Side-chain replacements in a minibinder against dihydrofolate reductase

The target is dihydrofolate reductase from Pseudonocardiaceae: MTGPIRLYMTMSLDGFVAGPDDRRGQELGRGGGRLFTWLDDRFGDGPSGQVYAEASATGAVIAGRRTYELAGRWGGDHHDGVPIHVLTRHPDDTPPGSVRYFTDVVACVEQARAAAGSRAVMVHGASAAQSLLTAGLLDELELHVVPVLLGAGRRLFGGGGPVELDLVRWLAGRDVLHLRYAVCR

The starting design is a 65-residue minibinder: MTEEEAEELARELLREYGIPEAIREVIMKNFKAFIRAFGDDIDEEGVEEEIKKLINAVLFQLENI

A model of the two together, with the target as the first chain:
Amino acid sequence: MTGPIRLYMTMSLDGFVAGPDDRRGQELGRGGGRLFTWLDDRFGDGPSGQVYAEASATGAVIAGRRTYELAGRWGGDHHDGVPIHVLTRHPDDTPPGSVRYFTDVVACVEQARAAAGSRAVMVHGASAAQSLLTAGLLDELELHVVPVLLGAGRRLFGGGGPVELDLVRWLAGRDVLHLRYAVCR
Amino acid sequence: MTEEEAEELARELLREYGIPEAIREVIMKNFKAFIRAFGDDIDEEGVEEEIKKLINAVLFQLENI
């Protein structure tokens, strides 16, 4: 019994994951910090606490190399020792802890599923998520939709053809709507 | 530990990890809820684990840069 490969992503109501002019030094773009105010409720009794606890209980992580580096390699290890599987075309060093590099998407997913058992595998990074989607290996999207229209910014996915989704769960928090979609194949 | 000590440790860890300033600001704003929830029971390991969880929750978007 294997758990889903799931992407978690916060976005504005009009579909942006970062505000305009996202760049080094302004990584969330103009106004992008607004996307994360819902985390203030993560220890309360509402649905955002449930969502945070579920994400924190992930059984394994798949991350793109750039995302892994921008996370500061989580200081050497993920929270609670959750195993990290890094997709990279350039496995040019030995990462600390139990972190493993993979050049092959299928092998990466197989190892992450095995590590997670029945728990979900969390995907970090839009590039890694796109690679998994293209390979038919991304199972679910969890979207944290905040009540803001950013008007411009960075989209989650670009340039691909349509992908059908089934809505399988929705939870309304104080300042966010948590939507879970299954990816149709 | 005190609130000030927990916040200073959190900031130190984020700097040590090389987290971008804009992300550090978001994380520290959200770190306050951890202090409110756990107060007197917070220790250094708890701060480090919560910071790693917040990095996990916020950094999904950064690969686009």
């Amino acid at each position: 019994m294997t758990g889903p490969i799931r992407l978690y992503m916060t976005m504005s109501l009009d579909g942006f994951v970062a505000g305009p002019d996202d760049r080094r030094g302004q990584e969330l773009g103009r106004g992008g910090g607004r996307l994360f105010t819902w985390l203030d409720d993560r220890f309360g009794d509402g649905p955002s606490g449930q969502v945070y606890a579920e994400a924190s209980a992930t059984g394994a992580v798949i991350a793109g190399r750039r995302t892994y580096e921008l996370a500061g390699r989580w200081g050497g290890d993920h929270h609670d020792g959750v195993p990290i599987h890094v997709l990279t075309r350039h496995p040019d060093d030995t990462p600390p802890g139990s972190v493993r590099y993979f050049t092959d998407v299928v092998a990466c997913v197989e190892q992450a599923r095995a590590a997670a058992g029945s728990r979900a595998v969390m995907v970090h990074g839009a590039s890694a998520a796109q690679s998994l989607l293209t390979a038919g290996l991304l199972d679910e999207l969890e979207l944290h939709v905040v009540p803001v229209l950013l008007g411009a910014g960075r989209r989650l996915f670009g340039g691909g053809g349509p992908v059908e989704l089934d809505l399988v769960r929705w939870l309304a928090g104080r300042d966010v709507l948590h939507l879970r979609y299954a990816v149709c194949r | 530990m005190t609130e000030e000590e927990a916040e200073e440790l959190a900031r130190e860890l984020l700097r040590e990890y090389g987290i971008p300033e804009a992300i550090r600001e978001v994380i520290m704003k959200n770190f306050k809820a951890f202090i409110r929830a756990f107060g007197d029971d917070i220790d250094e390991e708890g701060v480090e684990e919560e910071i790693k969880k917040l990095i996990n929750a916020v950094l999904f978007q950064l690969e686009n840069i």

The site includes the target's helical residues F36, L39, D40, L70 and A71, strand residues T10, V17 and H124, and loop residues such as E27, R42, F43 and W74. The binder meets it mainly through its second and third helices and its tail. All structures and binding effects here are computed, not measured. Each variant is built on and compared with the incumbent, the best design so far.

What follows from E to F at position 49 and Q to Y at position 61? Binder E49 touches target H79 and D80, while Q61 lies against target M9 and V17 and hydrogen-bonds to the T10 backbone. Predicted binding is much weaker, with no reliable placement of the binder. Either ring may crowd a polar contact, and the starting design stays.

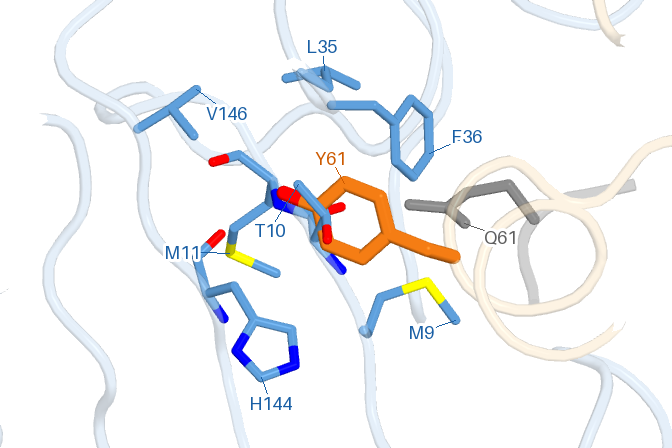
Q to Y at position 61, overlaid on the earlier pose near target M9, T10 and F36, with the old side chain gray, the new one orange and target residues blue. Dashes in these pictures mark polar contacts in a single prediction; only those that persist from model to model count as bonds in the text.

How does the binder fare with Y to Q at position 17 and E to Q at position 50? Its Y17 rests on target W74 and G75, and E50 forms a salt bridge with target R42 and a hydrogen bond with Y52. Predicted affinity is far lower, and no convincing complex emerges. Losing either the ring or the charge could be responsible.

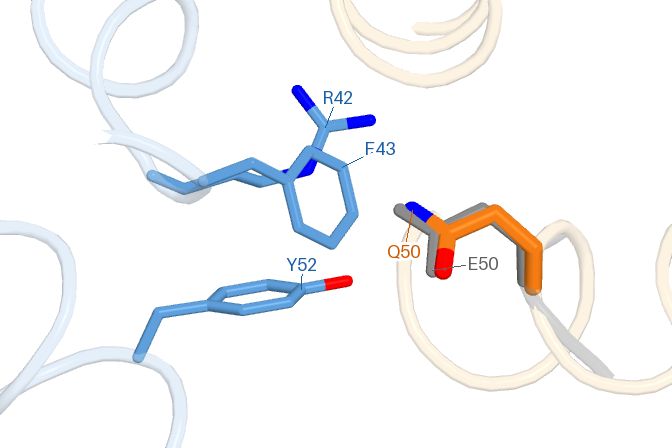
E to Q at position 50, overlaid on the earlier pose beside target R42, F43 and Y52.

What about V to Y at position 58 and F to L at position 60? These third-helix residues touch target F36 and M9, respectively. The pair is expected to reduce affinity sharply. Y58 still meets F36, and L60 reaches target Y8, M122 and H124, but the binder shifts and loses contacts with G75, A71 and D40. Tyrosine may be too bulky here, or leucine a poor substitute for the ring.

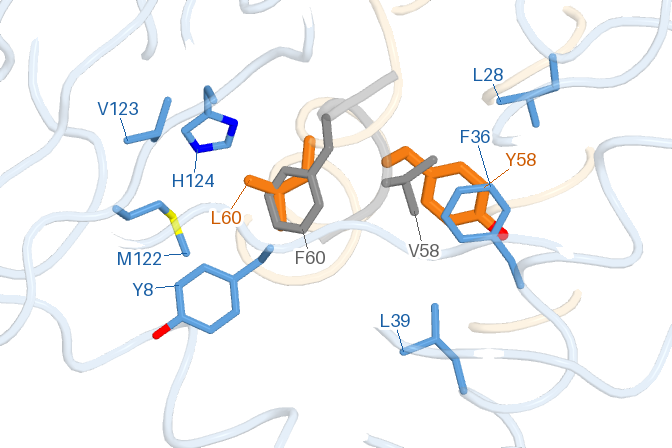
V to Y at position 58 and F to L at position 60, with target Y8, F36, M122 and H124.

What is the effect of F to V at position 31, F to N at position 34 and I to N at position 65? Binder F31 grazes target R42, F34 sits on F43, and I65 contacts R23 and E27. Predicted binding is greatly reduced, and the binder's position is uncertain. All three replacements remove hydrophobic surface, which might weaken the interface or the binder's own fold.

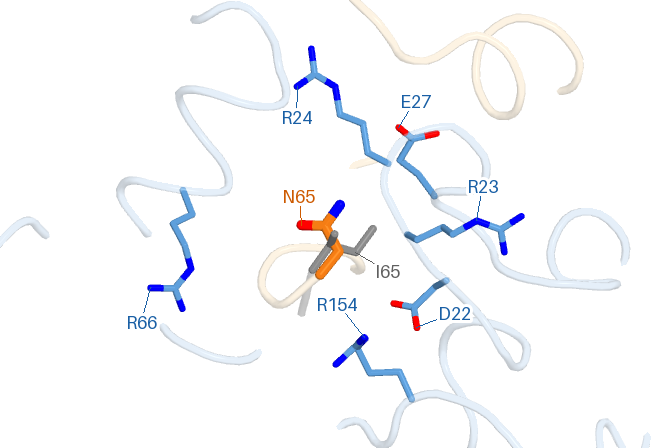
I to N at position 65, with target R23, E27 and R66.

Suppose the replacements are F to W at position 38, K to M at position 52 and Q to L at position 61? Binder F38 touches target F43, while K52 hydrogen-bonds to the target backbone at W74 and D77, as Q61 does at T10. Predicted affinity is much lower, with no trustworthy pose. Methionine and leucine cannot replace those side-chain hydrogen bonds, though the larger tryptophan may also contribute.

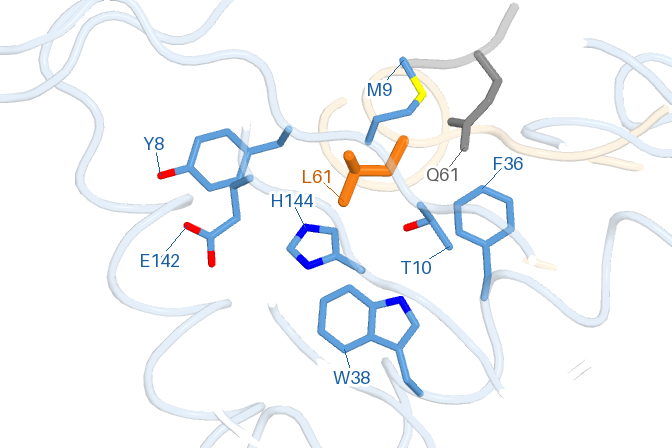
Q to L at position 61, overlaid on the earlier pose near target M9, T10 and F36.

What comes of A to H at position 37 and L to A at position 62? Binder A37 touches target F43, and L62 lies against E27 and L70. Predicted binding is stronger, and this variant becomes the incumbent. H37 keeps the F43 contact, A62 keeps only E27, and binder L59 now reaches target L70. Histidine may cover F43 better, or alanine may let the helix settle.

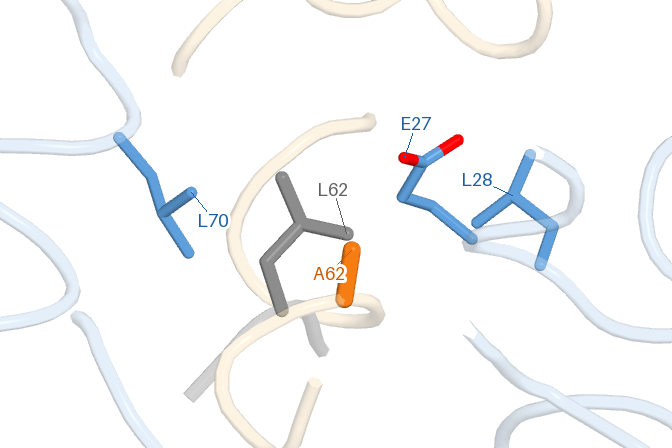
L to A at position 62, with target E27, L28 and L70.

How do N to F at position 30, F to L at position 34 and A to G at position 57 play out? Binder N30 hydrogen-bonds to the target backbone at F36, F34 rests on F43, and A57 contacts L39 in the starting design. Predicted binding is far weaker, and the model finds no dependable arrangement. A lost hydrogen bond, a lost ring or a more flexible helix could each explain it.

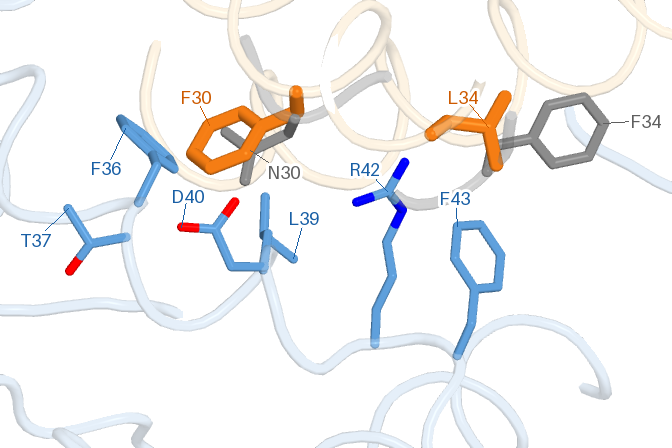
N to F at position 30 and F to L at position 34, with target F36, D40 and F43.

What happens with F to W at position 60 and N to I at position 64? Binder F60 now contacts target M9 and H124, while N64 skims R66, S127 and R154. Predicted affinity is lower, so the incumbent stays. I64 finds target L70, but W60 only brushes its neighbours, and a salt bridge to target D40 disappears. The larger ring may fit poorly.

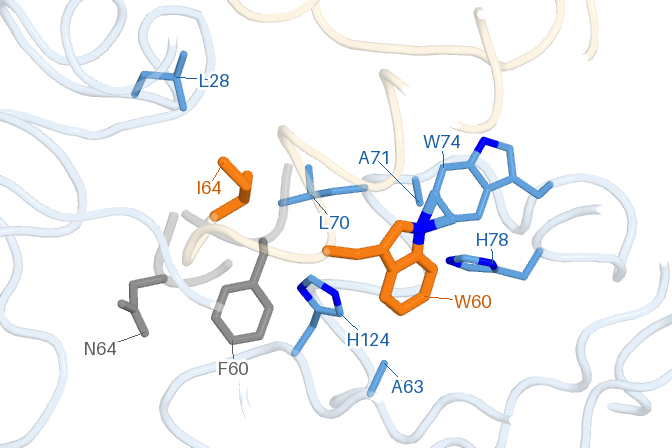
F to W at position 60 and N to I at position 64, with target L70, W74 and H124.

What does N to G at position 56 do alone? This third-helix asparagine hydrogen-bonds to target W74, H78, H79 and H124. Predicted binding is improved, and the replacement is kept. G56 makes almost no contact, but binder K52 gains a salt bridge with target D77. Removing the side chain perhaps relieves crowding, outweighing the lost hydrogen bonds.

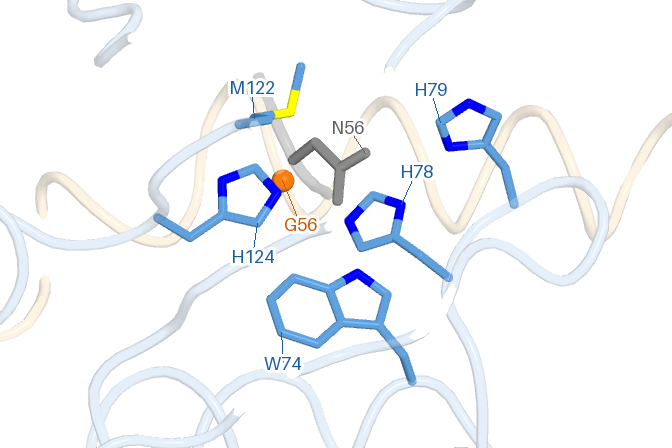
N to G at position 56, with target W74, H78, H79 and H124.

What about N to R at position 30 and Q to N at position 61? Binder N30 contacts target F36, L39 and R42, while Q61 no longer has a consistent partner. The pair is expected to enhance affinity and is carried forward. R30 lies along target F36, T37 and L39 and forms a salt bridge with D40, as binder R36 loses its own. N61 hydrogen-bonds to the target backbone at T10 and V17. Both the long cation and the shorter amide seem well matched, so neither gets sole credit.

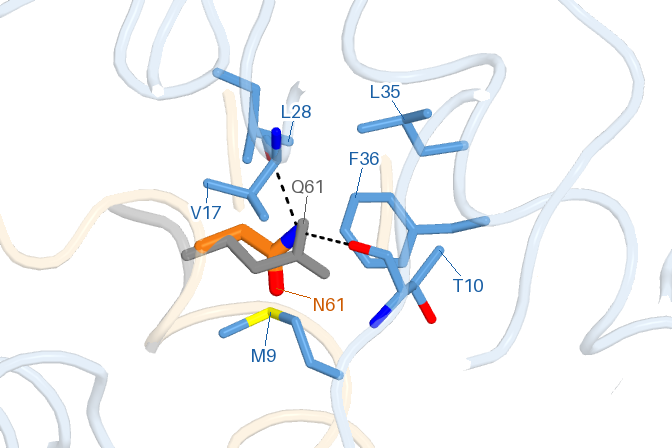
Q to N at position 61, with target T10, V17 and F36.

What results from L to Q at position 54 and I to R at position 65? Binder L54 leans on target R42, and I65 lies across D22, R23, R24 and E27. Predicted binding is greatly reduced. Q54 hydrogen-bonds to target Y52 and R65 forms a salt bridge with D22, but the D77 bridge and binder E49's contacts with target H79 and D80 vanish. The new polar links apparently cannot make up for the lost packing.

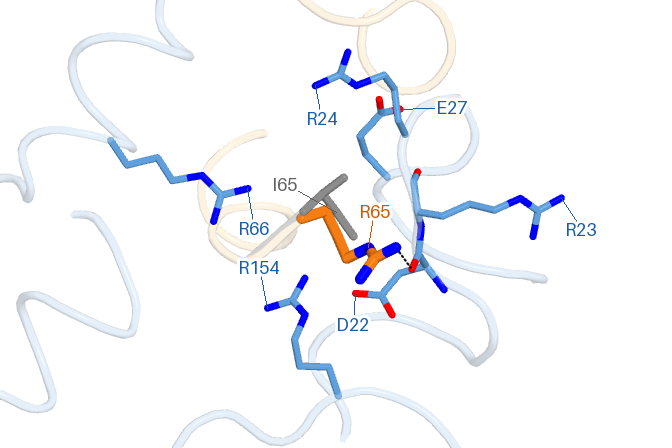
I to R at position 65, with target D22, R23, R24 and E27.

How does the design respond to H to M at position 37 and N to Y at position 61? Binder H37 touches target F43, and N61 holds the backbone at T10 and V17. Predicted affinity is much lower. M37 retains F43, but Y61 trades the hydrogen bonds for contact with target A18 and L28, and binder K52 loses its D77 bridge. Tyrosine is probably too large for the space asparagine fills, though it is not tested alone.

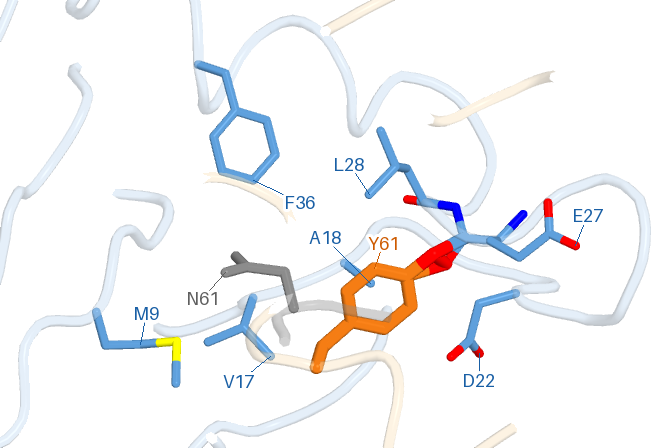
N to Y at position 61, with target V17, A18, L28 and F36.

What follows from K to Y at position 53 and I to E at position 65? Binder K53 touches target Y52, S56 and H79, and I65 covers the loop from D22 to E27. Predicted binding is weaker, leaving the incumbent in place. Y53 contacts target L39 and Y52, while E65 finds no lasting partner. Glutamate may be repelled by the acidic D22 and E27, besides offering less hydrophobic surface.

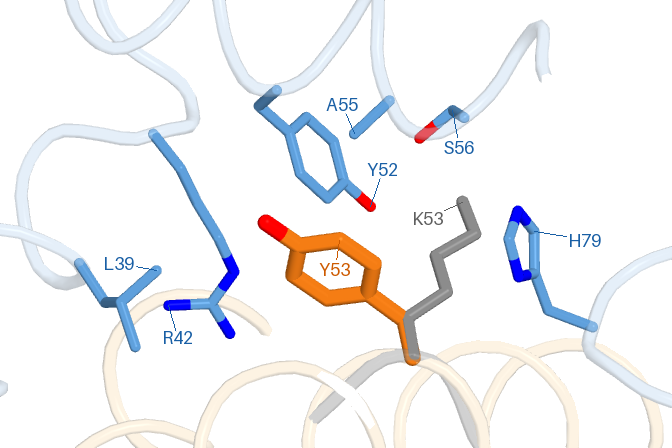
K to Y at position 53, with target L39, Y52, S56 and H79.

What is the effect of Y to F at position 17, V to I at position 58 and N to H at position 64? Binder Y17 rests on target W74 and G75, V58 touches F36, and N64 grazes R66 and R154. Predicted affinity is higher, and all three are kept. F17 preserves the ring's contacts, I58 also reaches target L39, and H64 settles against R154. Together they plausibly make a snugger fit.

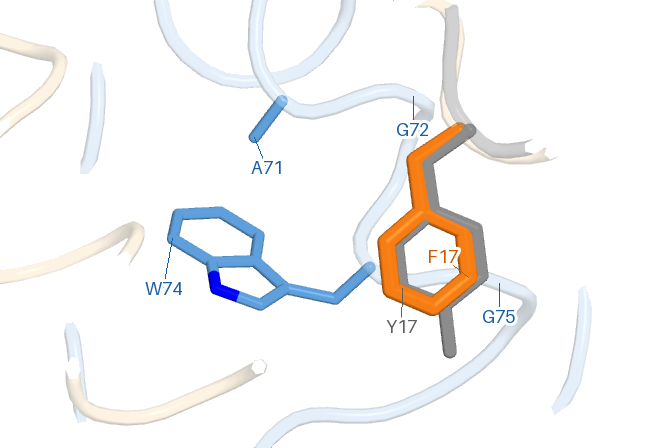
Y to F at position 17, with target G72, W74 and G75.

What comes of F to M at position 17 and F to Q at position 34? The binder's F17 lies on target W74 and G75, and its F34 on F43. Predicted binding is far weaker, with no credible pose, and the incumbent stays. Both replacements remove an aromatic partner from a target ring, so either could be the cause.

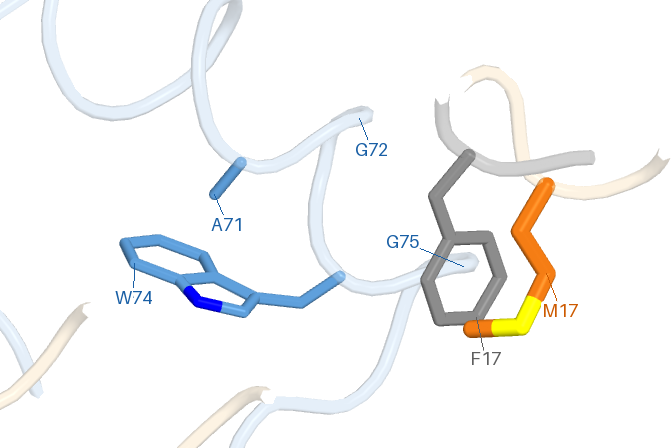
F to M at position 17, with target G72, W74 and G75.

The best design carries F17, R30, H37, G56, I58, N61, A62 and H64. Its interface is modelled with confidence, and its predicted binding is much stronger than the starting design's: MTEEEAEELARELLREFGIPEAIREVIMKRFKAFIRHFGDDIDEEGVEEEIKKLIGAILFNAEHI

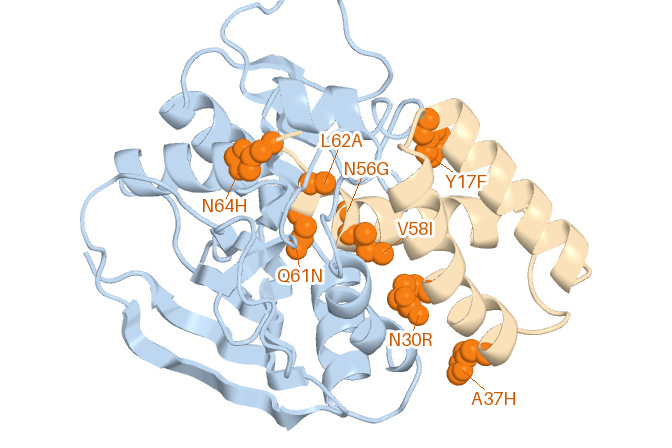
The final complex, with the target pale blue, the binder pale orange and side chains that differ from the start as orange spheres.

Against this target, the predictions favor aromatic rings at binder position 17, against target W74, and at 34, 37 and 38, around F43. They favor isoleucine at 58 against target F36 and L39, phenylalanine at 60 near H124, histidine at 64 against R154, and isoleucine at 65 across the D22 to E27 loop. The favored charges are binder R30, E50 and K52, facing target D40, R42 and D77. The third helix does best with glycine at 56, alanine at 62 and a short amide at 61 that bonds to the target backbone.

The predictions disfavor tyrosine at 58 or 61, tryptophan or leucine at 60, losing the rings at 17 or 34, and polar or charged residues at 65. Only glycine at 56 is tested alone, so the other preferences are inferred from combined replacements.